The binder covers a helical surface on a prefoldin subunit, where two stretches far apart in sequence come together. Leucine, methionine, valine and tyrosine side chains offer places to pack, while several glutamates and an arginine give the site a charged, mostly acidic character. All structures and binding changes described here are predictions from a computational model, not experimental observations.

Target sequence: MSAQVPILEPQTLLEDPAGLVQSSPQGATPFLERLETQIRYRRALEARLSARLETLAGKASELEAALRALDFLRGGVVADEKLPDEVDTRFELCEGVHVRASINRQSLRTVFLWLGAKTLVEFSLEEARALLERNLELARKTSEEVKEQLNSIRAEVVTAEVNMSRLYNAEVELRRKGVLLTNVLSK

Starting nanobody (VHH) sequence: QVQLQESGGGLVQAGGSLRLSCAASGRTSSLYAMGWFRQAPGKEREFVAAVSWSSGSTYYADSVKGRFTISRDNAKNTVFLQMNSLKPEDTAVYYCAGSERSILSFFRGNYDYWGKGTQVTVSS

In silico complex, binder last:
Amino acid sequence: MSAQVPILEPQTLLEDPAGLVQSSPQGATPFLERLETQIRYRRALEARLSARLETLAGKASELEAALRALDFLRGGVVADEKLPDEVDTRFELCEGVHVRASINRQSLRTVFLWLGAKTLVEFSLEEARALLERNLELARKTSEEVKEQLNSIRAEVVTAEVNMSRLYNAEVELRRKGVLLTNVLSK
Amino acid sequence: QVQLQESGGGLVQAGGSLRLSCAASGRTSSLYAMGWFRQAPGKEREFVAAVSWSSGSTYYADSVKGRFTISRDNAKNTVFLQMNSLKPEDTAVYYCAGSERSILSFFRGNYDYWGKGTQVTVSS
């Protein structure tokens, strides 16, 4: 059974908290519980979006490393020294076992990239660079969009909390004046 | 985990003032609310005051509203309770408390963390 999809109610400042409390047979309690639910939904979404940002940052880091490796193989300069035509490296045969390998830069024409879904595809160096740069730009743009969503969610949590405070304090004041007929937040 | 430590309790004459402090340490970014409850001998725990971590909104029990002020210093992860016009009825052990859930859970006494308490005694 799939989880129920939360309904996010827009959070705006209440115009008349005291009026709402006074007209309610149960005082502020039902409004406070509704606001608590809306805050809980946003806290859960905030956690998911924060985890997504971490994933996107990891993907961007991987893409940046891939671009640096591609440029290293093409450009041939490290710390102002020209790289040799053959570059020594290590190849992993299986987990925990590596062998020495050599890459001939003069004959290097293509690389293979994982495209997801366990698909490995051959690209020219120029095509690989273009794809990696596009994916990096997309990851960064998506990260910006998620950050904007997080800011919006956080602002609505603040508004909801302000409304909770206004309702709670209105109820306390009404009880102090002898206007309310029922106890609020009775346990 | 969050650790809470109270300070500032003591003996004071009726009509006097005290300021309680609560320092939070550890994973304080997980807190939704902090505040105070108190317990006198033979009595149930009583909500005193709370402040929301994200908005800074404040909440007070009927019995202390207008006399007590809760505030927060975000730079030091410290919450204060300024207690003015103290009465003998305010005599209790005061506990700093924190909640990772909601402000309503705080009012209902469902705290995730609390300190060892600090004694406040108001003499007549």
């Amino acid at each position: 059974m799939s989880a129920q999809v939360p309904i996010l109610e827009p959070q705006t400042l209440l115009e008349d908290p005291a009026g709402l409390v006074q007209s309610s047979p149960q005082g502020a309690t039902p409004f406070l519980e509704r606001l608590e639910t809306q805050i809980r939904y946003r806290r859960a979404l905030e956690a998911r979006l924060s985890a997504r940002l971490e994933t996107l940052a990891g993907k961007a880091s991987e893409l940046e490393a891939a671009l640096r490796a591609l440029d290293f193989l093409r450009g041939g300069v490290v710390a102002d020294e020209k790289l040799p035509d053959e570059v020594d490296t290590r190849f992993e045969l299986c987990e925990g076992v590596h062998v020495r390998a050599s890459i001939n830069r003069q004959s290097l024409r293509t690389v293979f990239l994982w495209l997801g879904a366990k698909t490995l595809v051959e690209f020219s160096l120029e095509e690989a660079r273009a794809l990696l740069e596009r994916n990096l730009e997309l990851a960064r743009k998506t990260s910006e969009e998620v950050k904007e969503q997080l800011n919006s969610i956080r602002a609505e949590v603040v508004t909801a909390e302000v409304n909770m405070s206004r309702l709670y304090n209105a109820e306390v004041e009404l009880r102090r004046k002898g206007v309310l007929l029922t106890n609020v937040l009775s346990k | 985990q969050v650790q809470l430590q109270e300070s500032g309790g003591g003996l004071v004459q009726a009509g006097g003032s005290l300021r309680l402090s609560c320092a939070a340490s550890g994973r304080t970014s997980s807190l939704y609310a902090m505040g105070w409850f108190r317990q006198a001998p033979g009595k149930e725990r009583e909500f005193v005051a709370a402040v929301s971590w994200s908005s800074g909104s404040t909440y007070y029990a009927d019995s202390v509203k207008g006399r007590f002020t809760i505030s927060r210093d975000n730079a030091k992860n410290t919450v204060f309770l300024q207690m003015n016009s103290l009465k003998p009825e305010d005599t209790a052990v005061y506990y700093c408390a924190g909640s990772e859930r909601s402000i309503l859970s705080f009012f209902r006494g469902n705290y995730d963390y609390w300190g060892k308490g600090t004694q406040v005694t108001v003499s007549s």

Residues are numbered sequentially along each chain, without an antibody numbering scheme. Each round makes a mutation in the working design, the best one so far, and is judged against it.

In round 1, Ser105Phe in CDR3 ranks worse. The serine has no steady contact with the target, and with phenylalanine the binder cannot be placed with confidence. No lost contact explains this, though a large ring may be hard for the loop to accommodate. Ser105 stays.

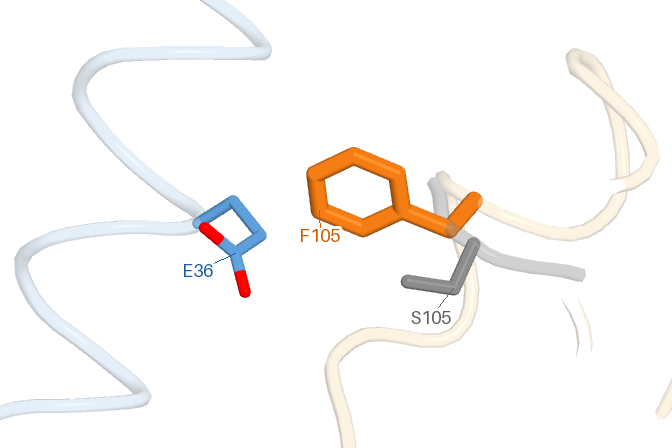
Ser105Phe is shown near target Glu36, with the old side chain in gray, the new one in orange and the target in blue. In every panel, a dashed line is a polar contact in that particular model; the discussion ignores those that don't recur across predictions.

Round 2 makes Tyr32Lys in CDR1, a predicted loss. The tyrosine lies against target Arg43, and so does the lysine, which probably suits that neighbor less because both are positive. Elsewhere, binder Asp62 gains a salt bridge to target Arg176, while binder Thr58 loses its backbone hydrogen bond to target Asn169. The tyrosine is retained.

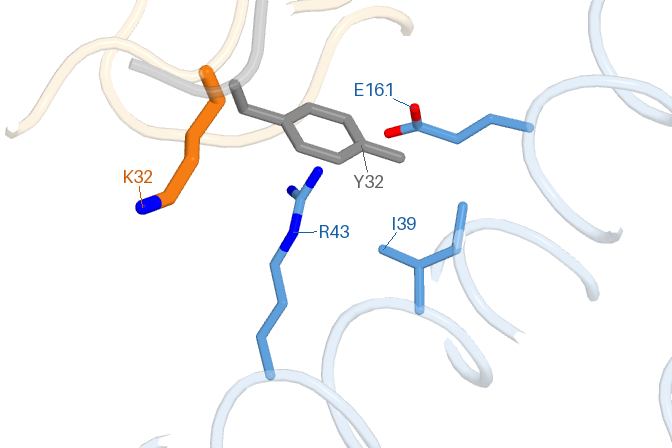
Tyr32Lys is shown with target Ile39, Arg43 and Glu161.

With Ser57Asp in CDR2, round 3 is predicted to bind far worse. The serine only grazes target Glu161, Val162 and Ser165, yet the aspartate variant has no reliable pose and is dropped. A likely cause is the negative charge brought close to Glu161: even a lightly engaged position can be sensitive to its surroundings.

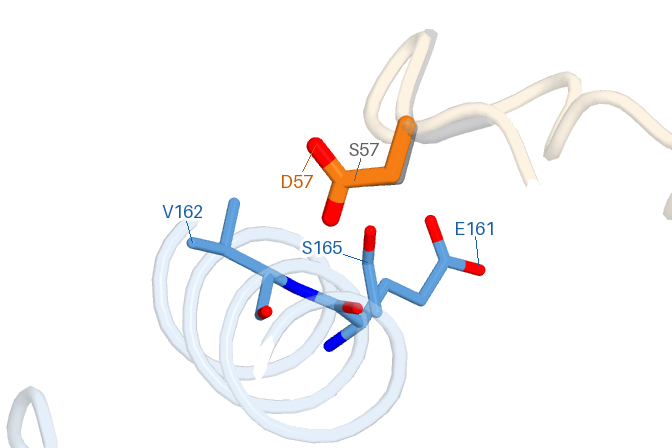
Ser57Asp is laid onto the earlier design's pose beside target Glu161, Val162 and Ser165.

Leu104Ile in CDR3 ranks worse in round 4. Leucine nestles against target Leu32, Glu33, Glu36 and Met164. Isoleucine keeps these contacts except for Glu33, and the backbone hydrogen bond from binder Thr58 to target Asn169 also disappears. The two side chains are equal in size and both hydrophobic, so the difference probably lies in shape, as isoleucine branches nearer the backbone. The working design keeps leucine.

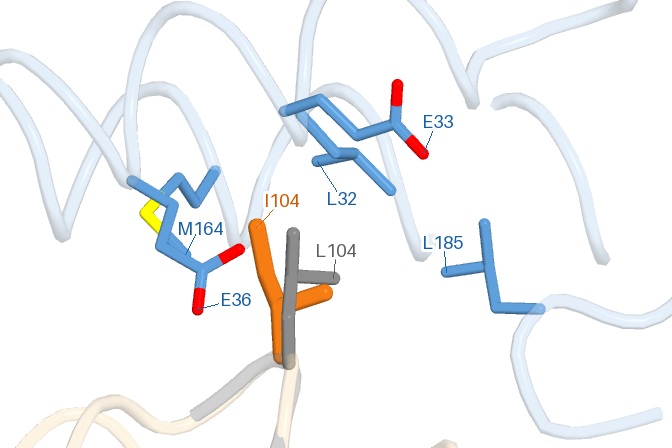
Leu104Ile appears among target Leu32, Glu33, Glu36, Met164 and Leu185.

Round 5, Phe107Tyr in CDR3, gives a predicted loss. The phenylalanine ring rests on target Tyr168 and Leu185, whereas the tyrosine variant's placement is uncertain. Tyrosine adds only a hydroxyl, which may be costly to bury in this largely nonpolar spot without a hydrogen-bond partner. Phe107 remains.

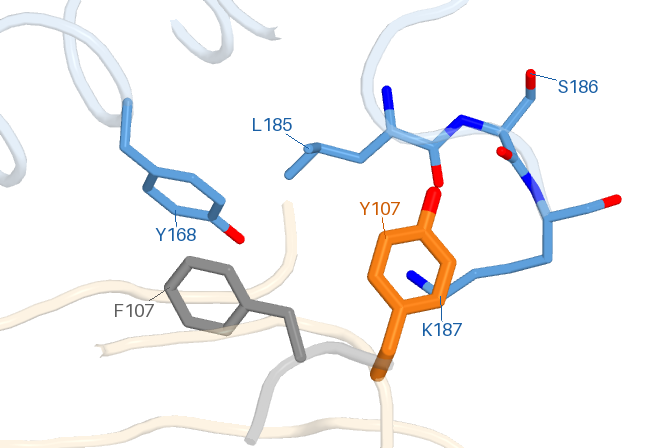
Phe107Tyr is overlaid on the earlier design's pose with target Tyr168, Leu185, Ser186 and Lys187.

In round 6, Ser102Asp in CDR3 ranks far worse. Serine sits against target Glu36 and hydrogen-bonds to it, while aspartate yields no dependable model of the complex. A hydroxyl can donate a hydrogen bond to a carboxylate, but another carboxylate normally cannot, so the mutation plausibly turns attraction into repulsion. It is discarded.

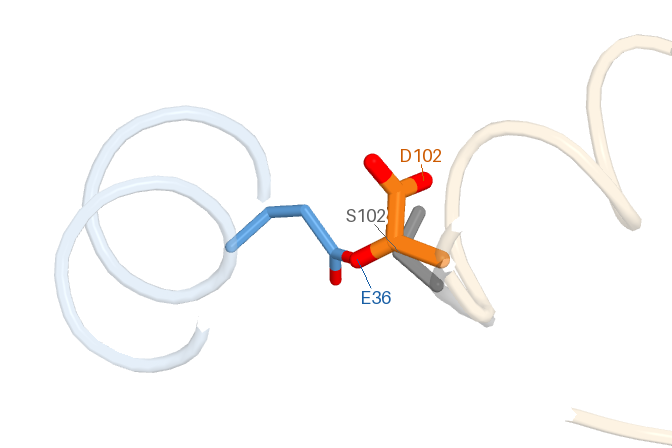
Ser102Asp is shown next to target Glu36.

Ser55Asp in CDR2 brings a large predicted loss in round 7. The serine packs against target Val158 and Glu161, and holds Glu161 through both side-chain and backbone hydrogen bonds. With aspartate, no trustworthy pose emerges. Disruption of this close-fitting arrangement is a reasonable explanation, with charge repulsion a possible addition, and the serine is kept.

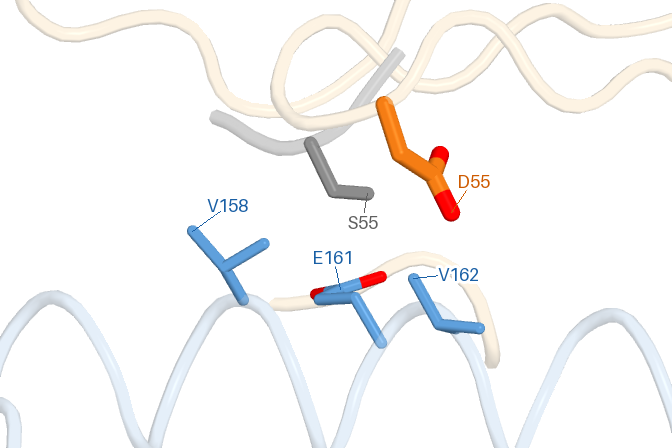
Ser55Asp is drawn with target Val158, Glu161 and Val162.

Round 8 tries Ser54Lys in CDR2, which ranks about the same. Serine's hydrogen bonds to target Arg43 and Glu161 give way to a salt bridge between the longer lysine and target Glu46. The exchange appears to be roughly even, a reminder that a new salt bridge has to be weighed against what it replaces. The working design is unchanged.

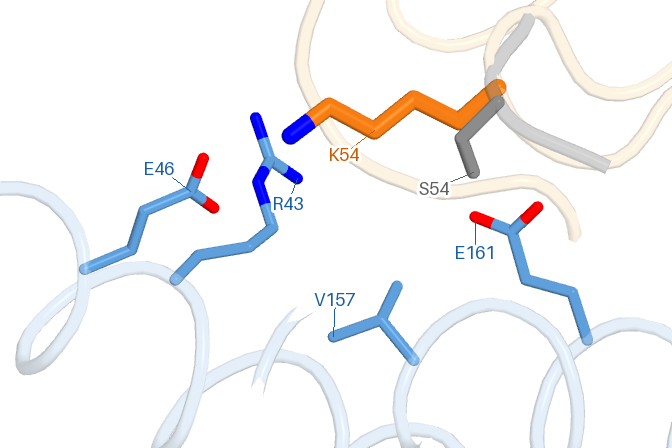
Ser54Lys is shown with target Arg43, Glu46, Val157 and Glu161.

In round 9, the Ser55Phe variant is predicted to bind worse. Phenylalanine cannot reproduce the serine's side-chain hydrogen bond to target Glu161, and the binder's position becomes uncertain. Any packing the ring might offer near target Val158 seems insufficient to compensate, and the mutation is set aside.

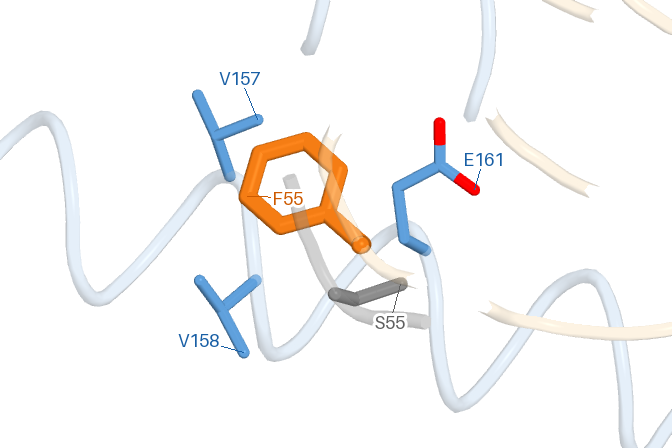
Ser55Phe appears beside target Val157, Val158 and Glu161.

Arg108Gln in CDR3 ranks far worse in round 10. Arginine forms a salt bridge with target Glu33, and the glutamine variant finds no convincing placement. Glutamine is still polar but is shorter and neutral, which suggests that charge, reach or both matter here. Arg108 stays.

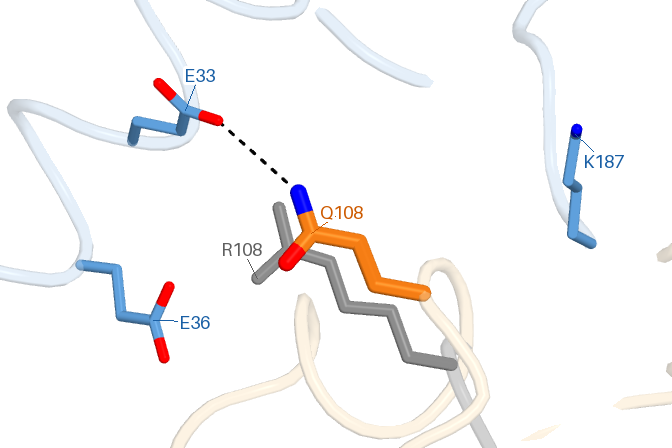
Arg108Gln is drawn with target Glu33, Glu36 and Lys187.

Round 11 makes Ser55Asn, for a large predicted loss. In place of the serine's hold on target Val158 and Glu161 there is no reliable pose, and the mutation is dropped. Neutral asparagine suffers much as aspartate does, so charge alone cannot explain this position. Nor can size alone, since the bulkier phenylalanine costs less. The simplest inference is that serine's particular hydrogen-bonding geometry is hard to replace.

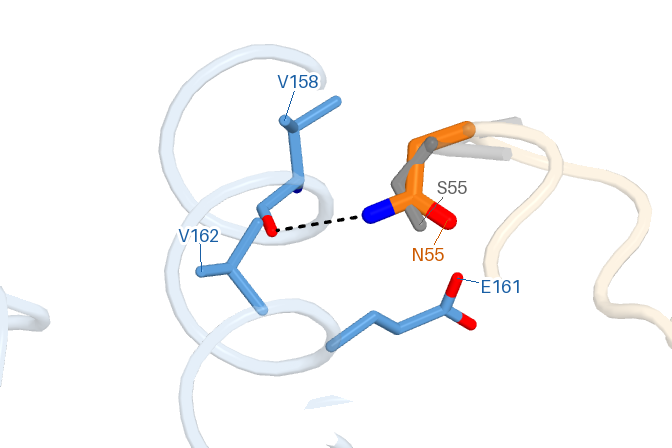
Ser55Asn is shown near target Val158, Glu161 and Val162.

With Ser52Glu in CDR2, round 12 ranks worse. The serine hydrogen-bonds to target Glu161, whereas the glutamate variant cannot be positioned confidently and is not kept. Setting one carboxylate opposite another probably removes the bond and introduces repulsion.

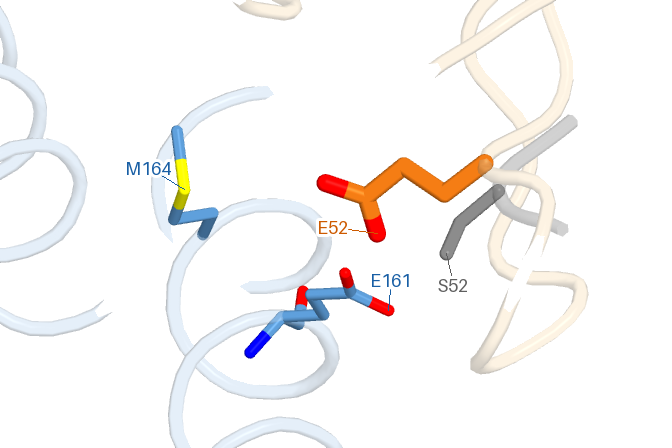
Ser52Glu appears with target Glu161 and Met164.

In round 13, Ser52Arg ranks better. The serine's hydrogen bond to target Glu161 becomes a salt bridge, and the long arginine also packs along that glutamate. Together with the result for Ser52Glu, this points to a preference for complementary charge.

The pose shifts as well. Binder Tyr59 gains a hydrogen bond to target Glu161 and packing against Glu161 and Val162. Binder Ser54 loses its hydrogen bonds to target Arg43 and Glu161, and binder Ser55 comes away from target Val158. The predicted gain may therefore reflect the whole rearrangement as well as the salt bridge. Ser52Arg enters the working design.

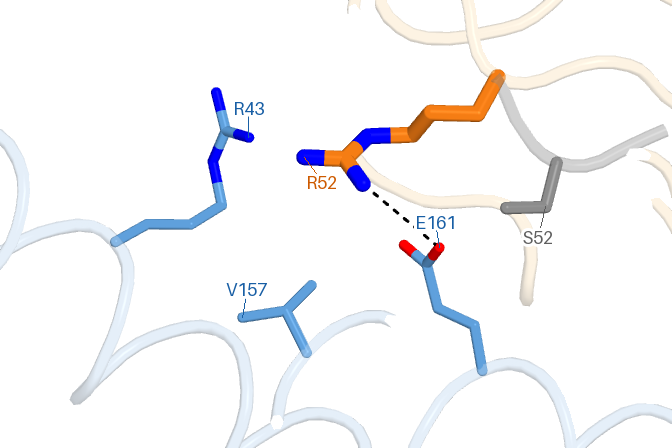
Ser52Arg is drawn with target Arg43, Val157 and Glu161.

Round 14 adds Ser54Asp to the Arg52 design, and the result is predicted to bind better. In this background neither serine nor aspartate makes a steady contact with the target, so the contacts do not explain the improvement. An indirect effect on the CDR2 loop is possible but unproven. The mutation is carried forward with Ser52Arg.

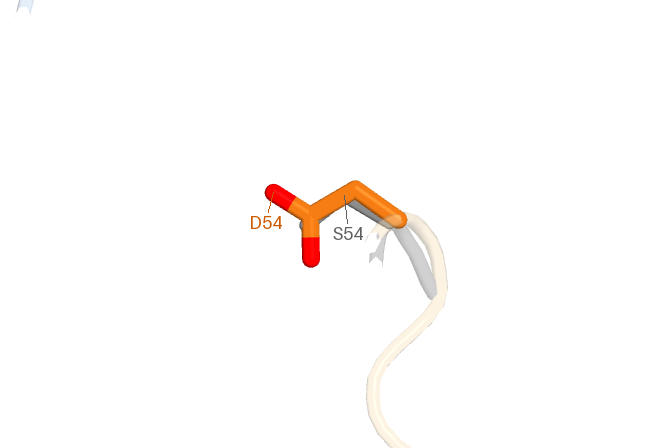
Ser54Asp is shown with no target residue close enough to be drawn.

Gly109Asn in CDR3 ranks far worse in round 15. The glycine has no consistent contact with the target, yet asparagine leaves the binder without a dependable pose. Contacts offer no explanation, but glycine allows tight turns and close packing that the loop may need to present its neighboring residues. Gly109 is retained.

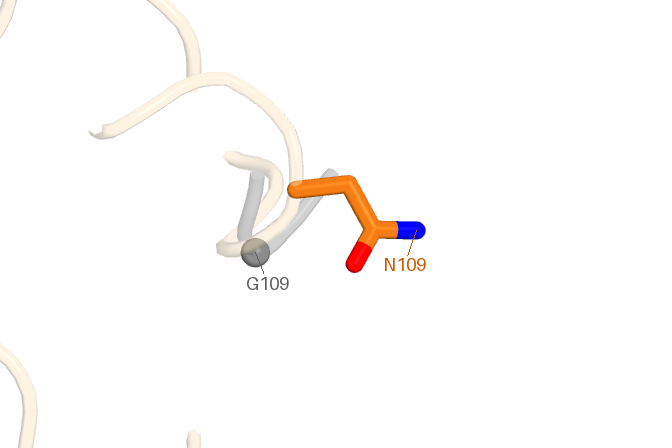
Gly109Asn is laid onto the earlier design's pose, with no target residue near enough to be drawn.

The best design overall carries Ser52Arg and Ser54Asp. It ranks far better than the starting nanobody, and its interface is predicted with moderate confidence.

Final sequence: QVQLQESGGGLVQAGGSLRLSCAASGRTSSLYAMGWFRQAPGKEREFVAAVRWDSGSTYYADSVKGRFTISRDNAKNTVFLQMNSLKPEDTAVYYCAGSERSILSFFRGNYDYWGKGTQVTVSS

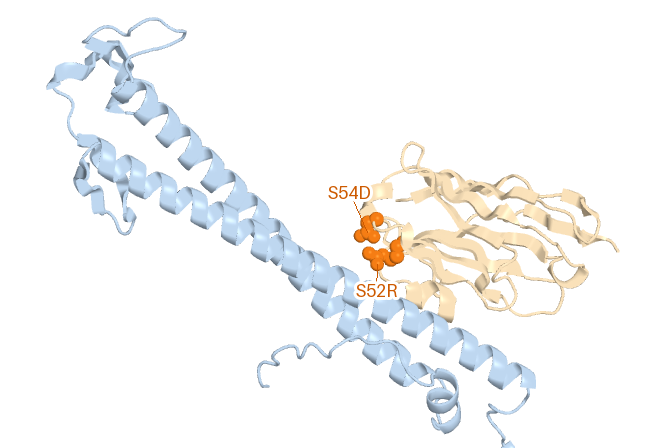
The whole final complex is shown with the target in pale blue, the binder in pale orange and the side chains changed by Ser52Arg and Ser54Asp as orange spheres.

The predictions favor a binder that surrounds target Glu161 with positive charge and hydrogen-bond donors. In the final model, binder Arg52 supplies the salt bridge, while binder Tyr32 and Tyr59 add hydrogen bonds and packing. The other glutamates call for similar partners. Binder Ser102 offers a small hydroxyl to target Glu36, and position 108 favors a long, positive side chain: its arginine pairs with target Glu33 at the start and with target Glu171 at the end, where it also hydrogen-bonds to target Thr29.

The nonpolar part of the site favors well-fitted hydrophobic side chains in CDR3. Binder Ile103, Leu104 and Phe107 gather around target Met164, with Leu104 also reaching target Leu32, and Phe107 joining framework Phe47 against target Tyr168. Even the conservative Leu104Ile and Phe107Tyr are predicted losses.

The predictions argue against acidic side chains at binder positions 52, 55, 57 and 102, all near target glutamates, and against lysine at position 32, beside target Arg43. Aspartate is nevertheless favored at position 54 alongside Arg52, where it has no steady target contact. Binder Ser55, Ser105 and Gly109 are best left as they are, since every replacement tried for these small residues is predicted to bind worse.